An arginine on one of the target's helices meets the starting binder in the middle of a patch rich in aromatic side chains, with further basic residues around its edges. The target is a DUF3291 domain-containing protein from Stappiaceae, and the binder is a helical miniprotein of 94 residues.

Target: MARYHVSVTGLRLKSWFHVVLFWRHAMPSYNQAREAEGNVLTDVLKREGVHHTLTVWESETAMKRFLYRGAHRKAIKTFPRIATGTTWSYGSDEIPSWPEALAQLEKHGRTYTAPG

Starting binder: MSIKEIFKKFMEEFEEKIEKNFGGNPKKKKKMEKFAEMMQQSFDEFMKNNGDDEYDDKYDDELEEIMFELEAEFGFEKFAKFFEKFFEKLLKAQ

Predicted complex (target, then binder):
């Protein structure tokens, strides 16, 4: 069993004007993740027009408790309307760097267009 | 600089941009002022709830409608970059 559970996501907004609605939900979701039990790291990176989120958790169970609650639950309903993207999660014995997490997302990422 | 001070400065700059870009068109200016008011309300809820269960999405449809109406408006893309910088500052201040 790996020491950490890592989640990495990339979202590309469908239109430039969606940045405000994205911010409306992304900021509370970021805070929720940082404050969630079992969260080890929450970080964001915008690269080549893509909004990336990296979260690291003590366990997959800790991450799942976060996913469908509070602000992130609402973000899951909203983001498919305003963005397309990919997501990936995996077990790791180390906290990844951004290049490592993005490589995982590039190689394994699954389309995140319709969870809701 | 605190999250509240960052937002206050952002809203002051936003109001200046509204006047600069829409000051000669009262209907468009009024729509942009309503949008600014909605942003203020969203921020106030964010500060109170900090992402807990009381956060709601009741403004989402209205925000999207206003943004869609403004998509055809020349100049709104400039506001998108302005908002992105604000978002980055808030994240760094946390």
């Amino acid at each position: 069993m790996a020491r950490y559970h890592v989640s990495v996501t990339g979202l590309r907004l469908k239109s430039w004007f969606h940045v405000v609605l994205f911010w409306r939900h992304a900021m509370p979701s970021y805070n929720q993740a940082r404050e969630a039990e079992g969260n080890v790291l929450t970080d964001v990176l915008k690269r080549e027009g893509v909004h990336h989120t990296l979260t690291v958790w003590e366990s997959e169970t800790a991450m799942k408790r976060f996913l469908y609650r509070g602000a992130h639950r609402k973000a899951i309903k909203t983001f498919p309307r305003i963005a397309t993207g990919t997501t990936w999660s995996y077990g790791s014995d180390e906290i990844p760097s951004w290049p490592e997490a993005l490589a995982q997302l590039e190689k394994h990422g699954r389309t995140y267009t319709a969870p809701g | 600089m605190s999250i509240k001070e960052i937002f206050k400065k952002f809203m002051e700059e936003f109001e200046e941009k509204i006047e600069k870009n829409f000051g000669g068109n009262p209907k468009k200016k009024k729509k942009m002022e309503k949008f600014a008011e909605m942003m203020q309300q969203s921020f106030d809820e964010f500060m109170k709830n900090n992402g807990d269960d009381e956060y709601d999405d009741k403004y989402d449809d209205e925000l999207e409608e206003i943004m869609f109406e403004l998509e055809a408006e020349f100049g709104f893309e400039k506001f998108a970059k302005f908002f992105e910088k604000f978002f980055e500052k808030l994240l760094k201040a946390q």

Nothing here is measured in a lab: every structure and outcome is a computed prediction. Each trial mutates the parent sequence, meaning the best binder so far.

Q: Would ordering E88→D give me a better predicted binder than I have now?

A: No, an equivalent one. E88, on binder helix 4, has no steady target contact, and the shorter aspartate only grazes target W23 and K46. The parent sequence stays.

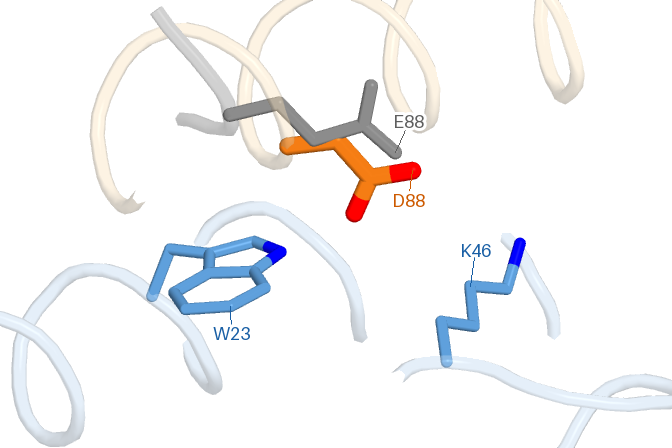
E88→D beside target W23 and K46, with the old side chain gray, the new one orange and target residues blue. Each close-up shows one of several predicted models, with close polar atoms joined by dashes; the text follows the consensus of the predictions, so the two can differ.

Q: How is predicted binding affected by F86→H?

A: It isn't, really. Neither ring at this helix 4 position touches the target steadily, which may explain the tolerance. Glutamate or aspartate contacts appear elsewhere as other hydrogen bonds go, and the mutation is not kept.

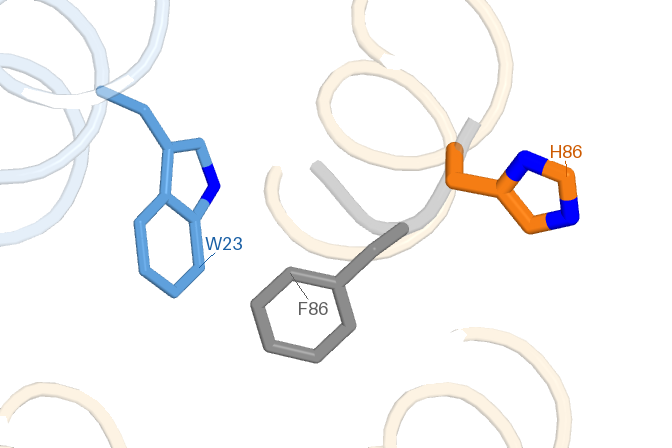
F86→H near target W23.

Q: Would F35→T with Y55→F likely compromise the binder's hold on the target?

A: Yes, the predicted hold weakens, and the variant cannot be placed reliably. Binder F35, on helix 2, only brushes target V20, whereas loop residue Y55 hydrogen-bonds to target R24 and H25. Losing its hydroxyl is a plausible cause, but removing the bulk of F35 could also disturb the fold. Both are dropped.

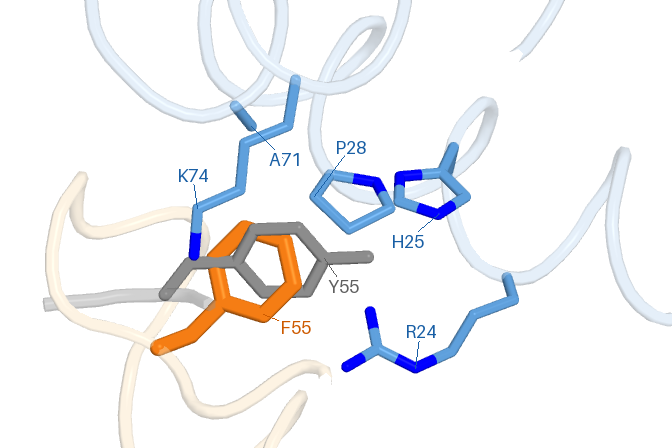
Y55→F among target R24, H25, P28, A71 and K74.

Q: In what direction, if any, would D56→E with F83→M move predicted binding?

A: Downward, with no dependable docking arrangement. In the parent sequence, the loop backbone at D56 hydrogen-bonds to target R24, and F83 on helix 4 covers target V19 and V20. Flexible methionine may fit those valines less well than a ring, though the mutations are not separated. Neither is kept.

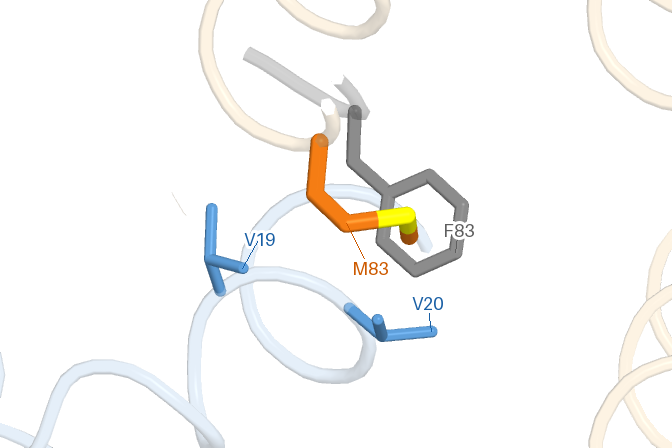
F83→M beside target V19 and V20.

Q: In the model, does E45→D tighten or loosen the complex?

A: Neither; it is about unchanged. E45 on binder helix 2 just reaches target R24, and aspartate gives up that marginal contact at no apparent cost. The parent sequence stands.

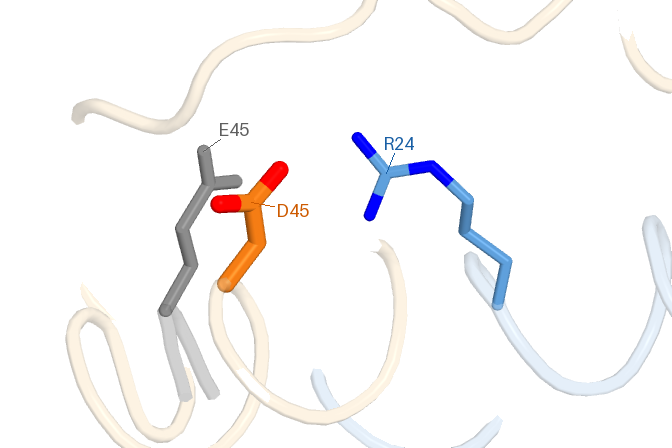
E45→D near target R24.

Q: Were the binder to carry Q94→N, how would it fare against the parent sequence?

A: Likely better. The shorter amide at the binder's C-terminus still lies against target M27 and hydrogen-bonds to target N31, while its backbone gains a hydrogen bond to target R34. That may help seat the chain's end, although the same bond appears with E45→D without benefit. N94 is carried forward.

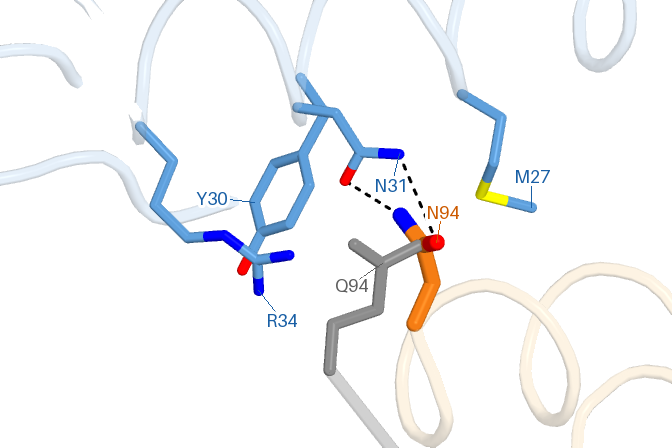
Q94→N with target M27, Y30, N31 and R34.

Q: Would ordering A80→K give me a better predicted binder?

A: Yes, a better one. Both residues at this helix 4 position rest against target W16, but lysine can lay a longer chain along the indole and offer its charge to the ring, a plausible source of the gain. Binder L63 also meets target L21. K80 joins the parent sequence.

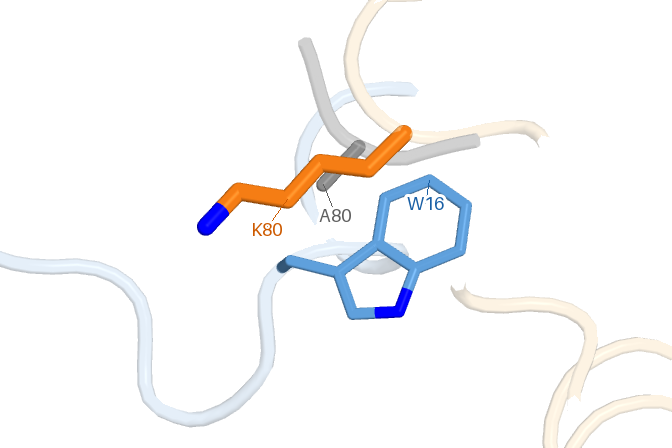
A80→K against target W16.

Q: How is modelled binding affected by E77→L with K80→W?

A: Negatively. Both helix 4 positions start in contact with target W16. W80 keeps that contact, but L77 only skims it, and binder E64 leaves target L21. More hydrophobic surface apparently does not suffice here, though either mutation could be responsible. Both are discarded.

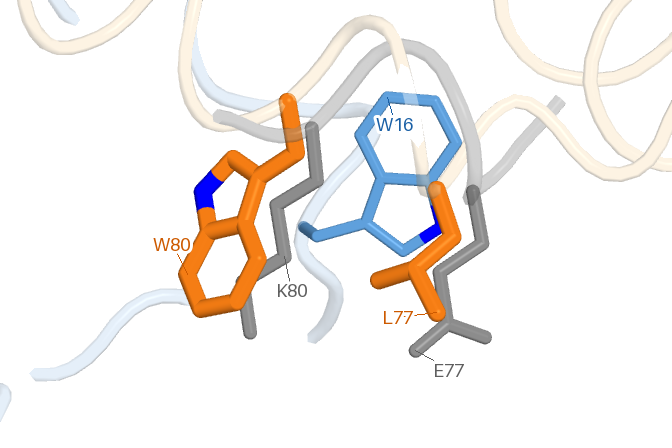
K80→W and E77→L around target W16.

Q: Would D53→M with F79→L likely compromise the hold on the target?

A: Yes, severely in the prediction, which finds no trustworthy placement. The backbone of binder loop residue D53 hydrogen-bonds to target K74, and F79 on helix 4 grazes target W16. Losing an acid near that lysine, or a ring that may support the binder's core, could explain it. The parent sequence stays.

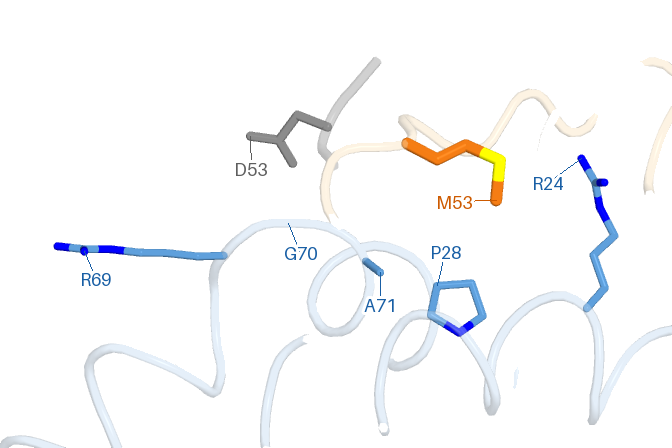
D53→M, laid onto the earlier design's pose, near target R24, P28, R69, G70 and A71.

Q: Which way, if any, would D56→E with M67→F move computed binding?

A: Sharply downward. E56 retains the backbone hydrogen bond to target R24, and F67 on helix 3 meets target F17 and V20 as methionine does. Elsewhere, binder G51 loses its backbone bond to target A71, and binder E77 slips from target W16. These shifts hardly explain so large a fall. Neither mutation is kept, and D56→E has now appeared in two losing pairs.

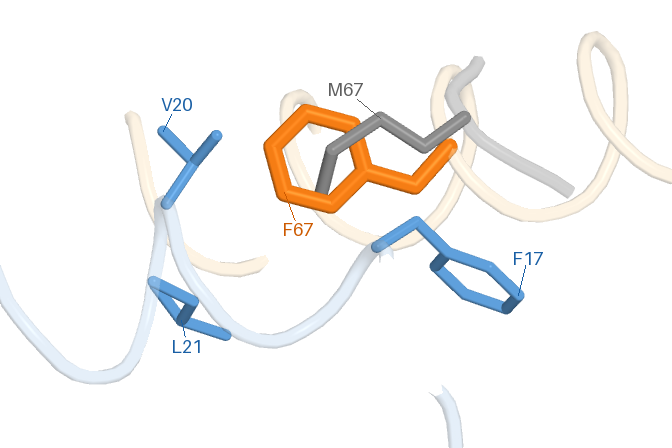
M67→F beside target F17, V20 and L21.

Q: In the model, does S42→Q with F87→D tighten or loosen the complex?

A: It tightens it. Q42 on helix 2 keeps serine's hydrogen bond to target R24 and also lies along that side chain. On helix 4, F87 covers target V19, V20 and W23; D87 still touches V19 but hydrogen-bonds to W23 and H51 and forms a salt bridge with K46. This seemingly greasy spot has polar partners that phenylalanine cannot satisfy, which may be the reason, though the credit cannot be divided. Both are carried forward.

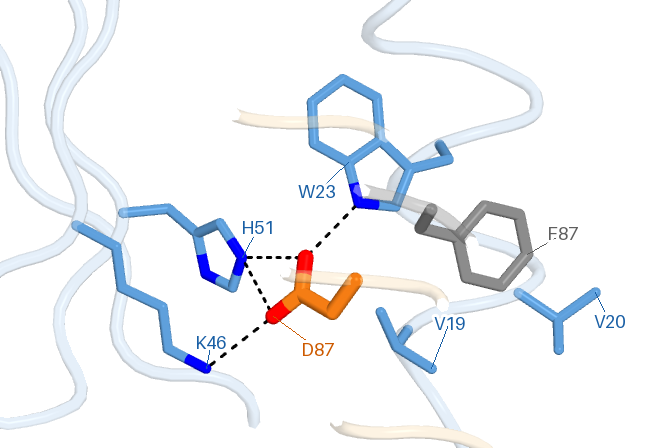
F87→D among target V19, V20, W23, K46 and H51.

Q: Were the binder to carry L63→I and F83→L, how would it compare with the parent sequence?

A: Likely worse. I63 on helix 3 still meets target L21, and L83 keeps target W16, V19 and V20 while adding F17. Binder E64 loses target L21, but the contacts explain little. Isoleucine may suit the helix less well, or position 83 may prefer a ring, as the methionine trial also allows. Both are dropped.

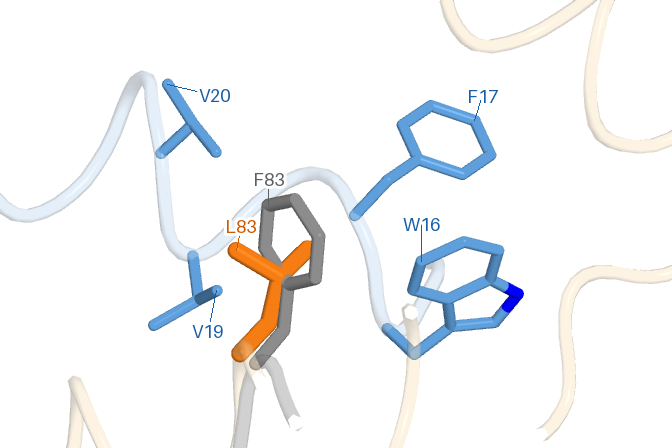
F83→L against target W16, F17, V19 and V20.

Q: Would ordering I6→F give me a better predicted binder?

A: No, a worse one. Neither residue at this helix 1 position contacts the target steadily, yet binder D60, E64 and N94 lose their packing against target H25, L21 and M27, respectively. The larger ring may nudge the binder's helices. I6 stays.

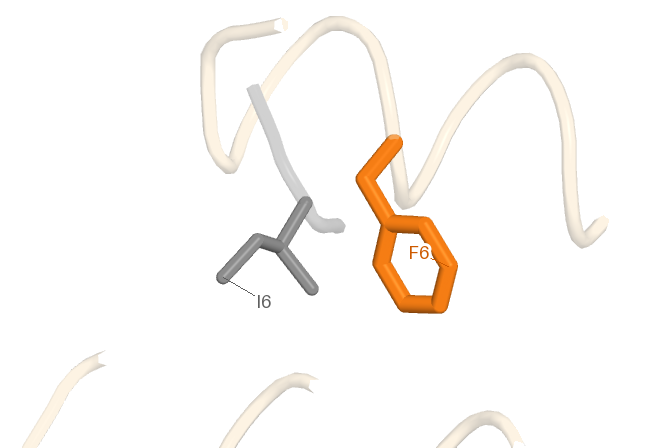
I6→F, with no target residue close enough to draw.

Q: How is predicted binding affected by Q42→D with E77→R?

A: Positively, and by a lot. D42 replaces glutamine's hydrogen bond to target R24 with a salt bridge, and binder D60 regains its own salt bridge to that arginine. Position 77 only brushes target W16 before and after. Flanking R24 with acids is the likelier explanation, but R77 is not tested alone. Both enter the parent sequence.

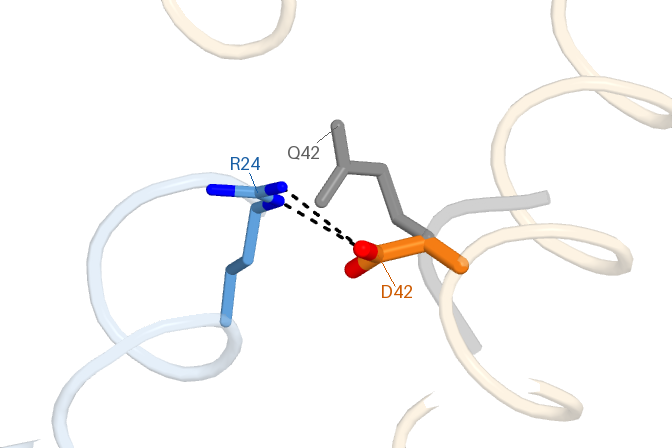
Q42→D beside target R24.

Q: Would E12→K with L90→I likely compromise the hold on the target?

A: Yes, the predicted hold is far weaker. Position 12 on helix 1 has no steady target contact with either charge. I90 on helix 4 meets target W23 and M27 as leucine does, but binder N94 pulls away from target W23 and Y30, and binder F76 from target F17. Branching near the backbone may shift helix 4, or the charge reversal may unsettle the fold. Neither is kept.

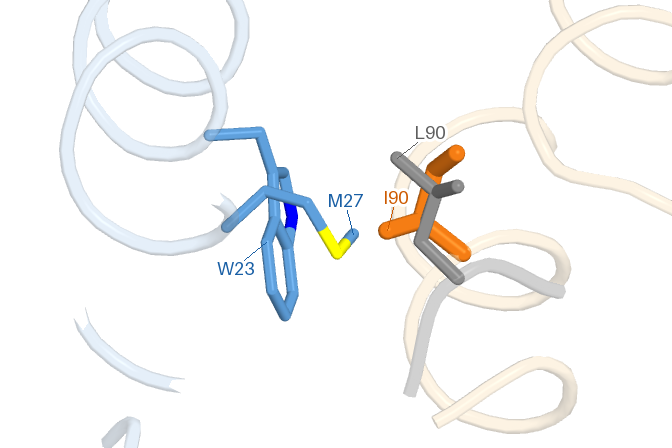
L90→I beside target W23 and M27.

Q: In what direction, if any, would I6→F move predicted binding in the present parent sequence?

A: Downward again. F6 still makes no steady target contact, while binder F46 leaves target M27 and binder D60 loses its salt bridge to target R24. The repeat supports an indirect effect through the binder's own packing. I6 is retained.

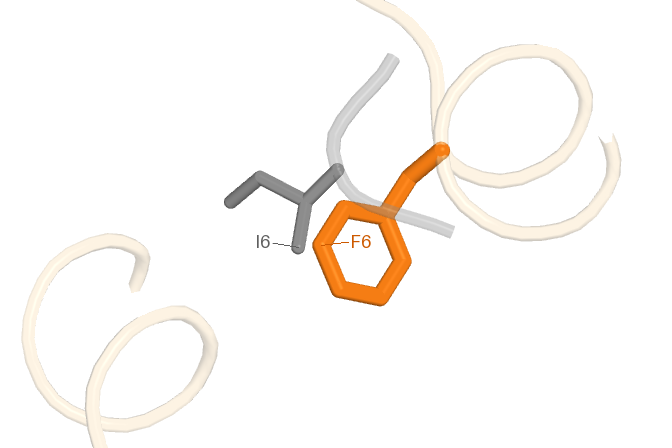
I6→F, with no target residue within drawing range.

Q: In the model, does E71→R tighten or loosen the complex?

A: It loosens it greatly. Both residues at this helix 3 position lie against target F17, but binder E64 loses target H18 and binder M67 loses target V20. Reversing the charge near a basic target surface may displace the helix, though no direct repulsion is evident. E71 stays.

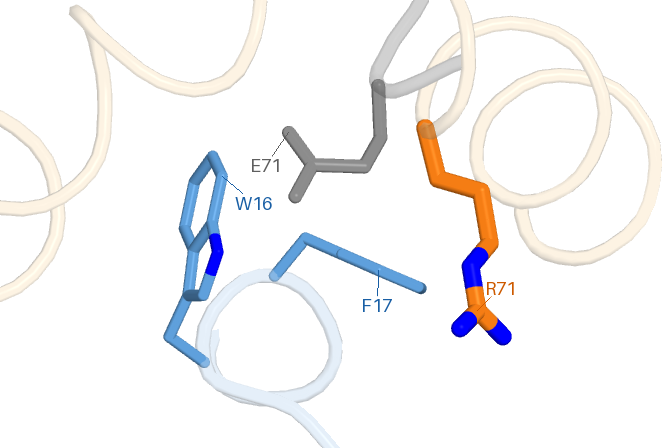
E71→R near target W16 and F17.

The best design overall is the one made by Q42→D with E77→R, and it is predicted to bind far better than the start. Its net mutations are S42→D, E77→R, A80→K, F87→D and Q94→N.

Final binder: MSIKEIFKKFMEEFEEKIEKNFGGNPKKKKKMEKFAEMMQQDFDEFMKNNGDDEYDDKYDDELEEIMFELEAEFGFRKFKKFFEKFDEKLLKAN

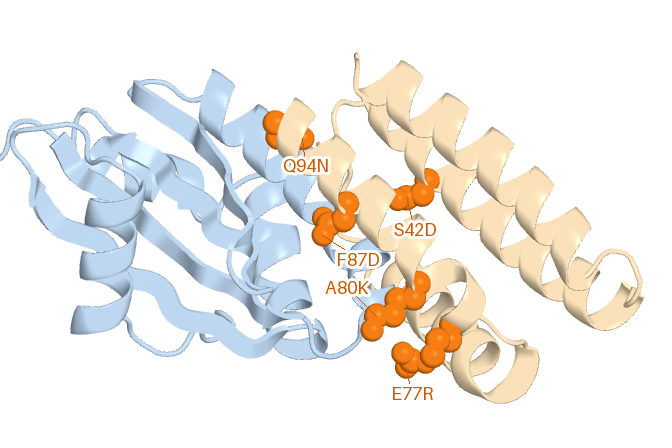
The final complex, with the target pale blue, the binder pale orange and side chains that differ from the start as orange spheres.

The predictions favor binder acids that meet the target's basic residues: D42 and D60 at R24, D61 and E64 at R81, and D87 at K46, where it also hydrogen-bonds to W23 and H51. Between them, they favor hydrophobic cover from binder L63, M67, F68, F76 and F83 over target W16 to L21, and from F46, L90 and L91 over target W23, M27 and P28. Lysine at binder position 80 suits target W16, and asparagine at 94 suits the edge by target R34.

They disfavor phenylalanine at binder position 6 and arginine at 71. Replacing binder D53, Y55, D56, M67, F83 or L90 also warrants caution, although each replacement loses only as part of a pair.